# Reading a nanobody interface on a DUF3806 domain, one substitution at a time

The surface covered by the binder combines two kinds of chemistry. Greasy and aromatic side chains from helices and a strand form a nonpolar patch, while acidic residues line the helices around it and continue into a nearby loop. The target is a DUF3806 domain-containing protein from Pseudoduganella, and the binder is a nanobody, a single antibody domain that reaches its target mainly through three loops, CDR1, CDR2 and CDR3. Every structure and every binding outcome here is computed by a model, not measured at the bench. Residues are numbered sequentially along each chain as shown.

Target sequence: MPDFRELPADLVQDVAEYSRLGADFLQLDLDERPKAIIEAITAFIRKLKEEGGTLEEEQIIGIGALIGQQYVRRFGWHWAMVNFDEDGDDDNYFACVLPADNSLSNNPIHWVRETLKNPHSTNILLNFNMVESGVRPTVPNQAMGFY

Starting nanobody sequence: QVQLQESGGGLVQAGGSLRLSCAASGGKLQPYAMAWFRQAPGKAREFAAGIRWRSGSTDYEDSVKGRFTISRDNAKNTMYLQMNSLKPEDTAVYYCAAILFRLGLTIRSESYYNYWGKGTQVTVSS

A model of the two together, with the target as the first chain:
Amino acid sequence: MPDFRELPADLVQDVAEYSRLGADFLQLDLDERPKAIIEAITAFIRKLKEEGGTLEEEQIIGIGALIGQQYVRRFGWHWAMVNFDEDGDDDNYFACVLPADNSLSNNPIHWVRETLKNPHSTNILLNFNMVESGVRPTVPNQAMGFY
Amino acid sequence: QVQLQESGGGLVQAGGSLRLSCAASGGKLQPYAMAWFRQAPGKAREFAAGIRWRSGSTDYEDSVKGRFTISRDNAKNTMYLQMNSLKPEDTAVYYCAAILFRLGLTIRSESYYNYWGKGTQVTVSS
């Protein structure tokens, strides 16, 4: 069963700073519509993969935070620390965005880090559209992941 | 890209003191945390002491509590380790490491650290 904790105050400030870094890197306006930002990120990642490109760690963190903020803006989701308890490590938490009932989760920094290494990684625009449509089943506190 | 440079290692007699420094440069983000890990000959690298950068809160491995003090100077982007009452078992290569983004509740896990210095030798003679 997943465990949920509030994001510490200093990490909340860090996420906002990281999101601005991501927008600056991609030359995006933070005031753009959330879906437009997700579309731009998706297109950027697709092109980067086609060119065999890589990202620096600060870029990974920035783009991931920027993605997560669009879920906050569009769906009213919130950041939290989540331990999925998959390997019995009580201290292994991830910074995720989740709806109010914690039925779903998105780990956007992890997604950015892994998508360049894994050709089977999930398209984040597809995830965004599925959340927007309301199609996915929801069970409170399940933190169902989507990559 | 973040670069970490250690200094202050050396040879010291048991009971003596050393002060290690680690300067961070090259990044646009302040680290979430910085720490010292150490690796004694023939042993795995282990956490010694760590500090969360914004809050200043610290964590110490039990064998160094009360003898080692970690601190930081935000203006200089530098972390320090004051090592007092040194023992021969403190002999190791000491590595500076940094976390840019927070993963998990602890700062003790080696796998959370994105950047590493080259290490500095500390040798404590009897």

In the starting design, F101 of CDR3 occupies the nonpolar patch, against target residues Y18, I61, A95 and I109. Nearby, L100 lies against E57 and I61, and L29 of CDR1 touches Y18, L21 and E58. The backbones of K28 and L29 both hydrogen-bond to E58. R54 of CDR2 forms a salt bridge with D14 and rests on D10. At the other end, L105 meets R5 and Y93, while the backbones of L105 and T106 and the side chain of Y112 hydrogen-bond to D91. This design is the first parent; a substitution enters the parent only when the predicted binding improves.

Trial 1. The substitution is L29->F, in CDR1. It is predicted to be a loss for binding, so the parent keeps L29. In the parent, this leucine packs against target residues Y18, L21 and E58, and its backbone hydrogen-bonds to E58. The model gives no trustworthy placement for the phenylalanine, so its new contacts cannot be described. One possible reason for the loss is size: the aromatic ring is bulkier than leucine and may not fit the same space.

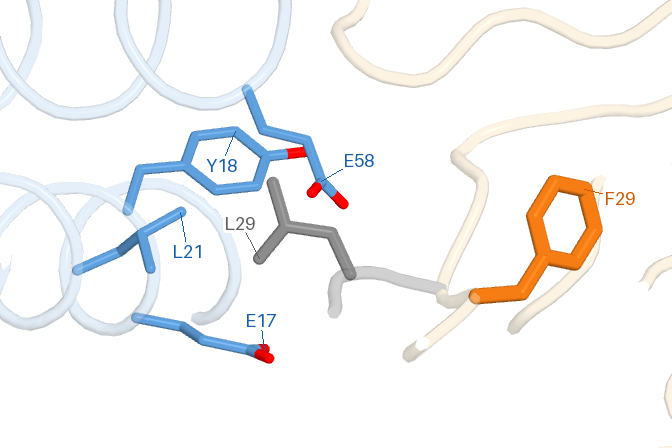
Close-up of L29->F with target residues E17, Y18, L21 and E58; the old side chain is gray, the new one orange and the target blue. Throughout, dashed lines are the polar contacts of just the one model drawn; the text counts only contacts that most of the models share.

Trial 2. R54->N/L100->E changes CDR2 and CDR3 together. With both applied, binding to the target is presumably greatly reduced, and neither is kept. R54 pairs with D14 and packs on D10; L100 packs on E57 and I61. The variant's interface is not reliably modelled. The likely problem is charge: asparagine gives up the positive charge facing acidic residues, and glutamate brings a negative one close to E57. The pair was changed at once, so the loss cannot be divided between them.

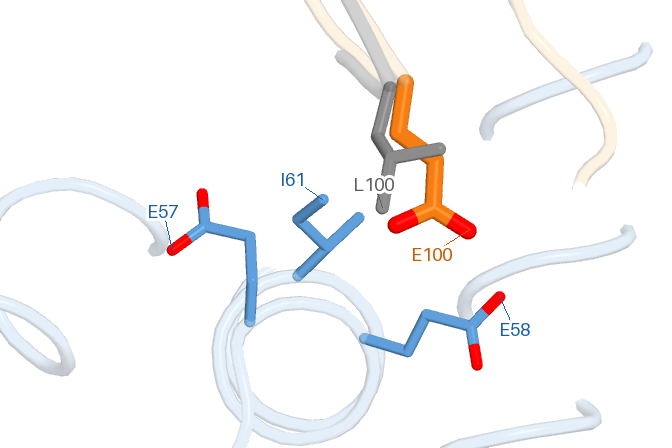
Close-up of L100->E with target residues E57, E58 and I61.

Trial 3. The substitution is S111->G, in CDR3. For this variant, the predicted strength of binding persists, about level with the parent, which stays unchanged. Neither the serine nor the glycine makes a lasting contact with the target. That fits the result: removing a small side chain that touches nothing on the target should cost little.

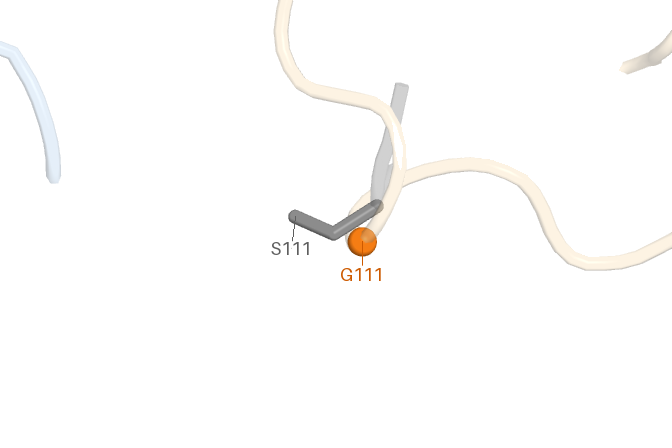
Close-up of S111->G, with no target residue near enough to be drawn.

Trial 4. Swapping in Y112->V, also in CDR3, is expected to leave the nanobody a weaker binder of the target, and Y112 remains in the parent. The tyrosine side chain hydrogen-bonds to the backbone of D91 in the target's acidic loop. Valine's side chain is purely hydrocarbon and cannot make such a bond, which probably contributes to the loss. The model does not settle on a dependable position for V112, so any replacement contacts remain unknown.

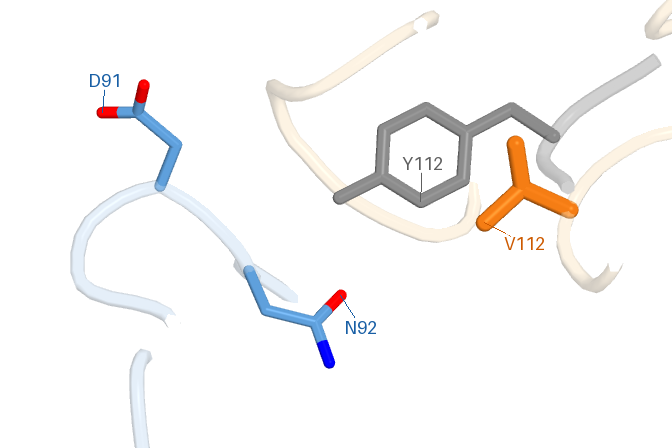
Close-up of Y112->V with target residues D91 and N92.

Trial 5. The substitutions are R54->H/Y112->S. Per the model, binding relative to the parent moves downward, and both original residues stay. R54 supplies the salt bridge to D14 and packing on D10, while Y112 supplies the hydrogen bond to the backbone of D91. No clear pose is available for either new side chain. Histidine is smaller than arginine and less reliably charged, and serine is much shorter than tyrosine, so both ends of the interface may suffer. The trial does not show which matters more.

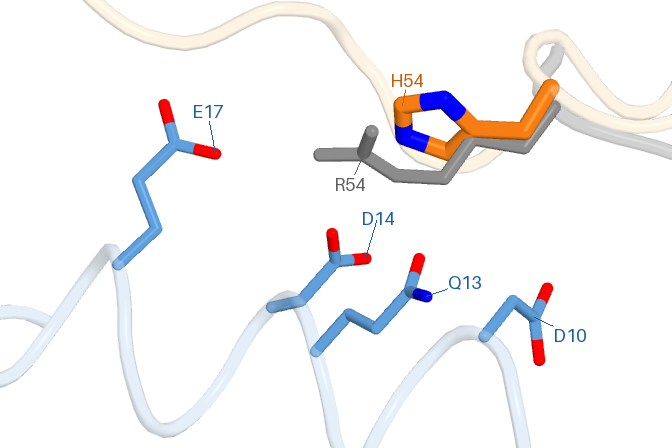
Close-up of R54->H with target residues D10, Q13, D14 and E17.

Trial 6. F101->N, in CDR3, is predicted to be a large loss for binding, and the parent retains the phenylalanine. F101 sits against target residues Y18, I61, A95 and I109, a largely nonpolar setting. Asparagine is smaller and polar, so it is presumably a poor substitute for an aromatic ring there. Its actual placement is too uncertain in the model to describe.

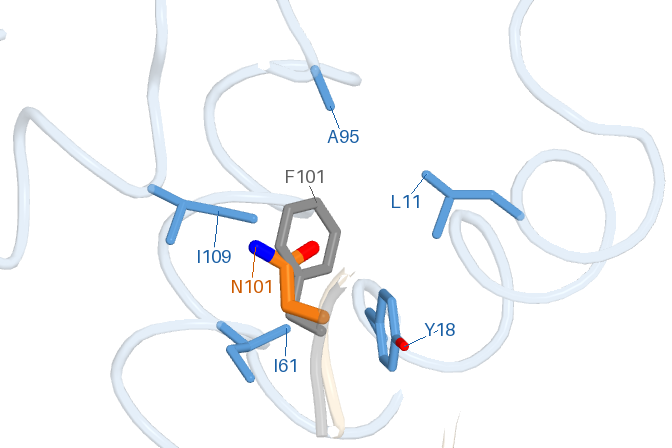
Close-up of F101->N with target residues L11, Y18, I61, A95 and I109.

Trial 7. The substitution is L100->F, next door in CDR3. With it applied, binding to the target is presumably reduced, and L100 stays. The leucine packs on E57 and I61 of the target. Phenylalanine is also hydrophobic, so loss of greasy character is not the obvious explanation; its larger ring may be harder to accommodate. Without a reliable pose for F100, that remains a guess.

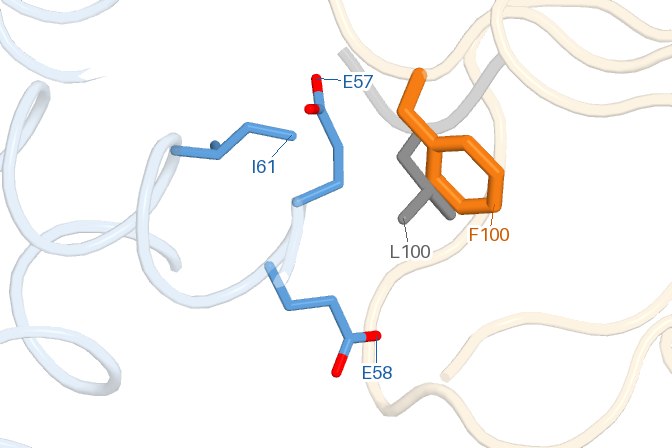
Close-up of L100->F with target residues E57, E58 and I61.

Trial 8. The substitution is R102->L, in CDR3. For this variant, the predicted strength of binding grows by a large margin, and L102 joins the parent. The arginine makes no steady contact with the target, whereas the leucine packs on L11. Elsewhere, Y32 of CDR1 gains a hydrogen bond to D10 and packing on D10 and L11, while L29 gives up its packing on E58. A plausible reason for the gain is that a nonpolar side chain suits the neighborhood of L11 better than a charged one.

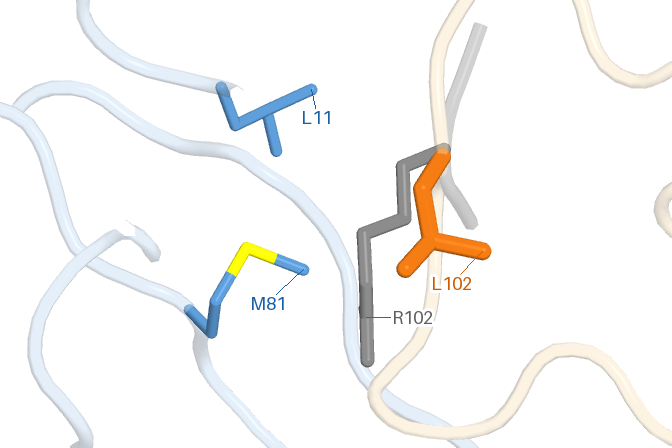
Close-up of R102->L with target residues L11 and M81.

Trial 9. Swapping in Q30->L, in CDR1, is expected to leave the nanobody a weaker binder of the target. Q30 therefore stays alongside the newly adopted L102. Neither glutamine nor leucine at this position makes a steady contact with the target. The contacts do not explain the drop, and the change from a polar to a greasy side chain is not by itself an answer.

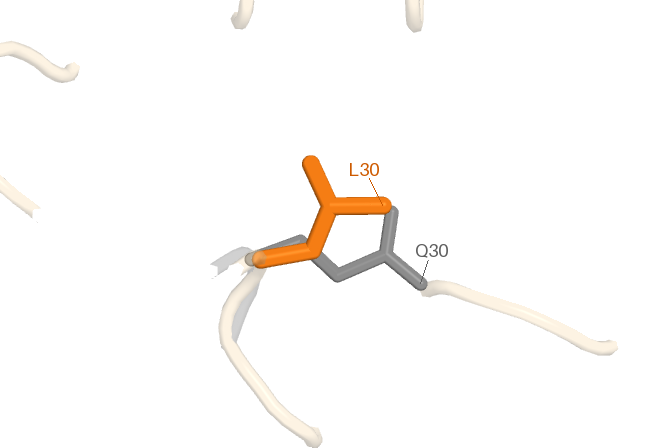
Close-up of Q30->L, with no target residue near enough to be drawn.

Trial 10. The substitution is Y112->H, in CDR3. Per the model, binding relative to the parent moves upward, and H112 is carried forward with L102. The tyrosine's hydrogen bond to the backbone of D91 disappears, and the histidine has only marginal contact with that residue. Meanwhile L103 packs on F94, the backbones of G104 and Y93 hydrogen-bond to each other, and N114 loses its packing on E57. The gain may therefore come from the neighboring loop contacts more than from the histidine itself.

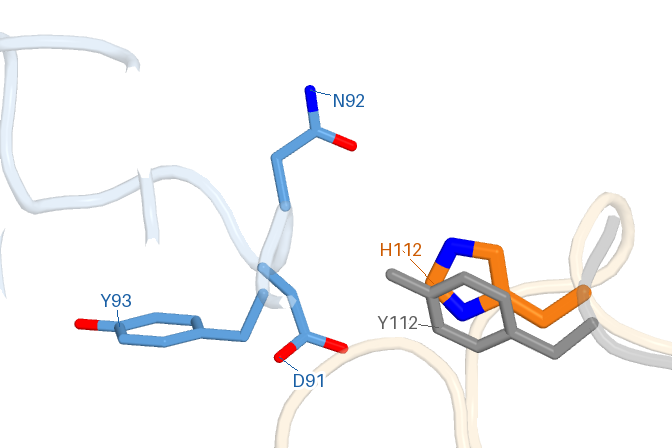
Close-up of Y112->H with target residues D91, N92 and Y93.

Trial 11. W53->M/L103->R combines a CDR2 change with one in CDR3. Together they are predicted to be a gain for binding, so both enter the parent, which now carries M53, L102, R103 and H112. Position 53 has no steady target contact before or after. At position 103, leucine and arginine both pack on F94. Arginine adds a positive charge near the target's acidic loop, which may help, but the contacts show no new salt bridge, and the two substitutions are never separated.

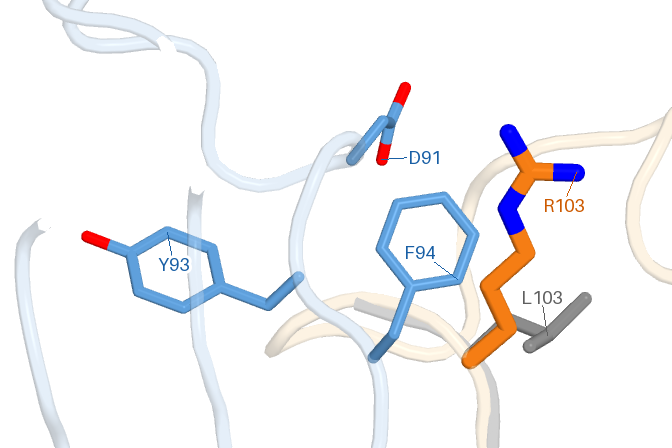
Close-up of L103->R with target residues D91, Y93 and F94.

Trial 12. The substitution is G104->R, in CDR3. With it applied, binding to the target is presumably greatly reduced, and G104 stays. The arginine gains a salt bridge with D89, a hydrogen bond to N92 and packing on D91 and N92. In exchange, the backbone hydrogen bond between position 104 and Y93 is lost. So are L105's backbone hydrogen bond with D90, its packing there, and H112's packing on D91. Replacing glycine with a large side chain may disturb this stretch more than the added charge repays.

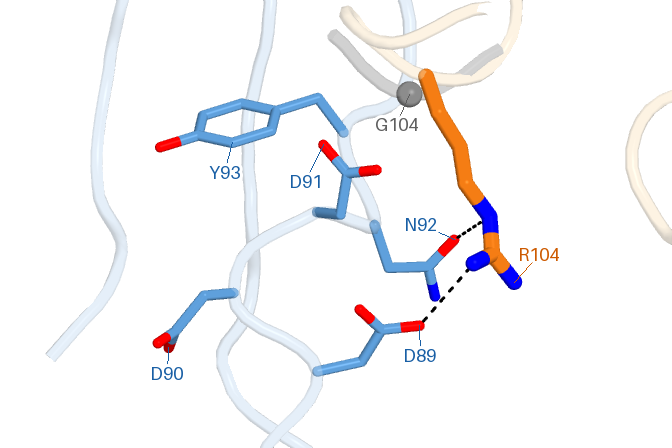
Close-up of G104->R with target residues D89, D90, D91, N92 and Y93.

Trial 13. The substitutions are G104->M/T106->Y, both in CDR3. For this variant, the predicted strength of binding shrinks sharply, and the parent is unchanged. M104 packs on N92 and keeps the backbone hydrogen bond with Y93; Y106 packs on D91, where T106 has only slight contact with D90 and D91. Yet L105 again loses its backbone bond to D90 and its packing there, and H112 leaves D91. The added bulk may be responsible, though the trial cannot say at which position.

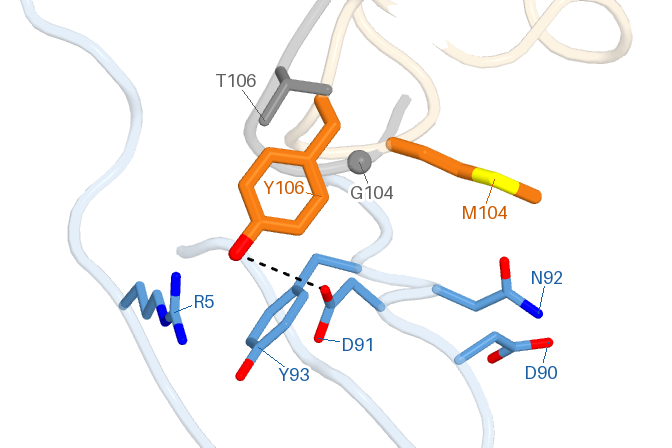
Close-up of G104->M/T106->Y with target residues R5, D90, D91, N92 and Y93.

Trial 14. Swapping in Y115->N, late in CDR3, is expected to leave the nanobody a much weaker binder of the target, so Y115 stays. The tyrosine only grazes E57, and the asparagine has no steady contact. R103 gains a hydrogen bond to N92, but L29 loses its packing on E17, and L105 loses both its backbone hydrogen bond with D90 and its packing there. Since Y115 itself touches so little, its replacement may act indirectly, through the loss of a large aromatic side chain that helps support the loop.

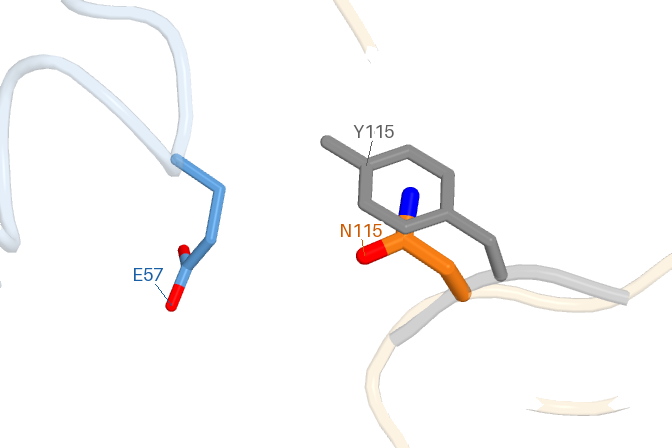
Close-up of Y115->N with target residue E57.

Trial 15. The substitution is L100->I, in CDR3. Per the model, binding relative to the parent moves far downward, and the leucine is retained. I100 still packs on I61 and gains a backbone hydrogen bond to Y18, but it no longer packs on E57. N114 gains a hydrogen bond to E57, while L29 exchanges packing on E17 for packing on E58. Leucine and isoleucine are equally greasy and differ mainly in shape. These mixed contact changes do not account for so large a drop.

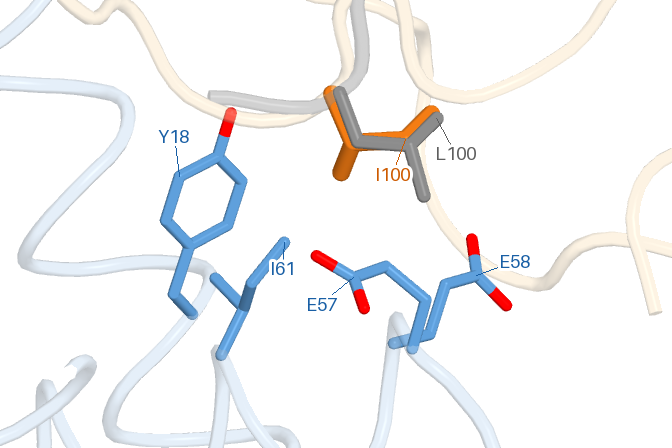
Close-up of L100->I with target residues Y18, E57, E58 and I61.

Trial 16. K28->A/Y32->V, both in CDR1, is predicted to be a large loss for binding, and neither is adopted. A28 keeps the packing on L21 and the backbone hydrogen bond to E58. V32 packs on D14 and Y18, but the tyrosine's hydrogen bond to D10 and its packing on D10 and L11 are gone. R52 gains a salt bridge with D10, L100 swaps packing on E57 for a backbone bond to Y18, and L29 moves from E17 to E58. Valine's inability to hydrogen-bond through its side chain is a likely factor, though K28->A may also contribute.

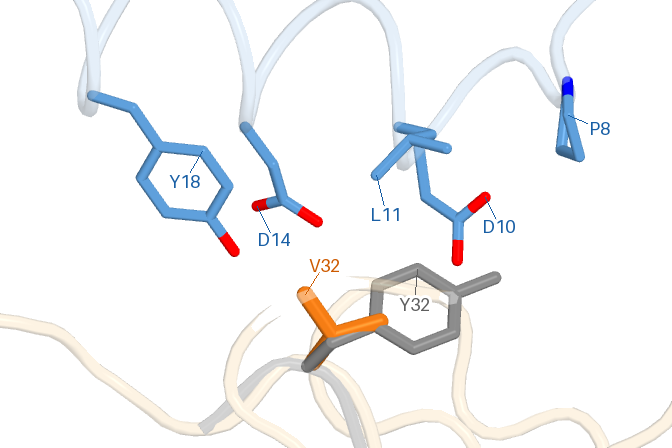
Close-up of Y32->V with target residues P8, D10, L11, D14 and Y18.

Trial 17. The substitution is F101->M, in CDR3. With it applied, binding to the target is presumably greatly reduced, and F101 stays. In the current parent the phenylalanine packs on L11, V15, Y18, I61, A95 and I109; M101 packs only on L11 and D14. The whole pose shifts, costing K28 its contacts with L21 and E58 and L29 its packing on E17. New polar contacts from R52 and S55 to D10, and from R103 to N92, apparently do not compensate. Methionine is greasy but not aromatic, so the ring itself may matter.

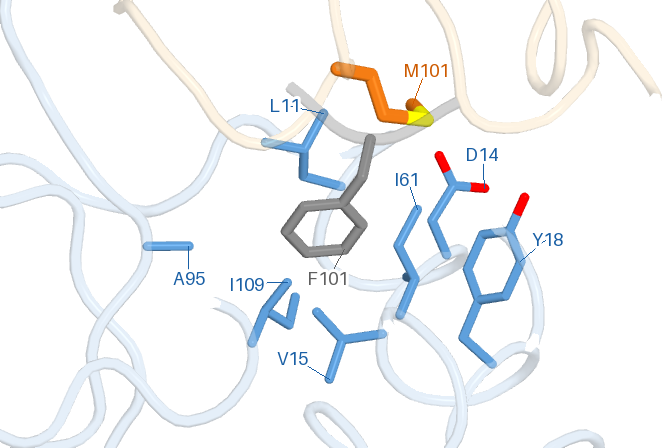
Close-up of F101->M with target residues L11, D14, V15, Y18, I61, A95 and I109.

Trial 18. The substitution is S109->G, in CDR3. For this variant, the predicted strength of binding persists, about equal to the parent's, and S109 is kept. Serine and glycine alike come only marginally close to D91, and no other contact changes. Losing a small side chain with so slight a role plausibly makes little difference.

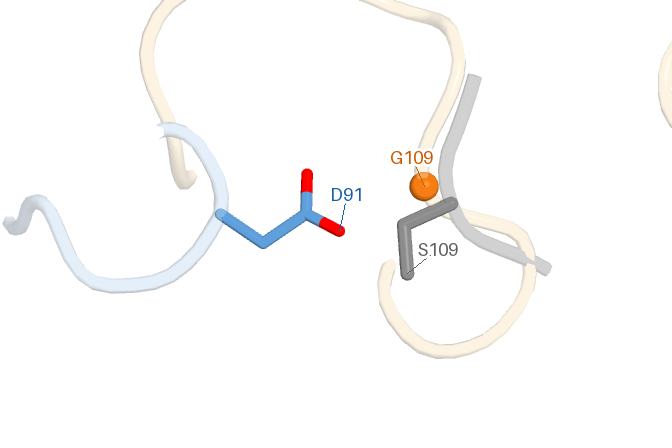
Close-up of S109->G with target residue D91.

The overall best is the parent that emerges from trial 11, with W53->M, R102->L, L103->R and Y112->H. Its binding is predicted to be far stronger than that of the starting design.

Final nanobody sequence: QVQLQESGGGLVQAGGSLRLSCAASGGKLQPYAMAWFRQAPGKAREFAAGIRMRSGSTDYEDSVKGRFTISRDNAKNTMYLQMNSLKPEDTAVYYCAAILFLRGLTIRSESHYNYWGKGTQVTVSS

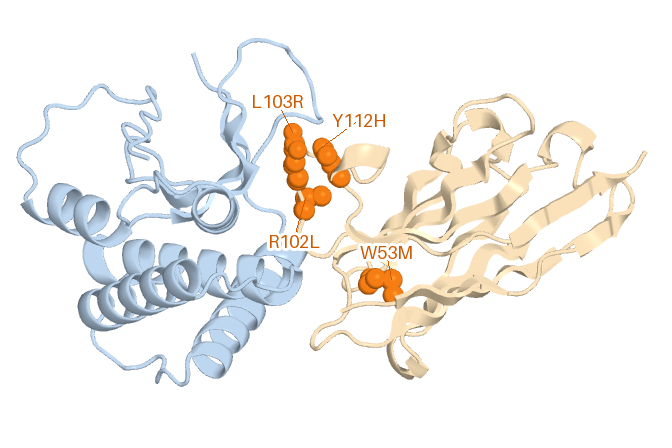
The whole final complex, with the target pale blue, the binder pale orange and the side chains that differ from the start shown as orange spheres.

What this target wants from a binder, as far as the predictions go, is a nonpolar core framed by polar contacts to its acidic residues. F101 anchors that core among L11, V15, Y18, I61, A95 and I109. An aromatic ring is favored there, since both asparagine and methionine are predicted to cost much. Beside it, position 100 favors leucine: phenylalanine and isoleucine both fare worse, and glutamate does so in a paired trial. L29 is likewise preferred to phenylalanine. Position 102 favors a greasy side chain, which in the final complex lies against P8, L11 and M81.

Around the core, R54 faces D10, Q13, D14 and E17, where a long, positively charged side chain makes sense; its replacements were tested only alongside other changes. Y32 bonds to D10, and its loss is similarly tied to that of K28. Near the acidic loop, G104 and L105 make backbone hydrogen bonds with Y93 and D90, and the predictions warn against bulk at 104, most directly through arginine. Histidine is favored at 112 over tyrosine, while valine does worse than tyrosine, as does serine when paired with R54->H. Arginine at 103 is favored only as part of a pair with M53.

Contact alone is not a complete guide. Glycine is tolerated at 109 and 111, but Q30 and Y115 are best left alone even though they touch the target little or not at all. The predictions therefore favor keeping the nonpolar core intact, matching positive charge to the acidic rim, and avoiding new contacts that cost the backbone bonds already in place.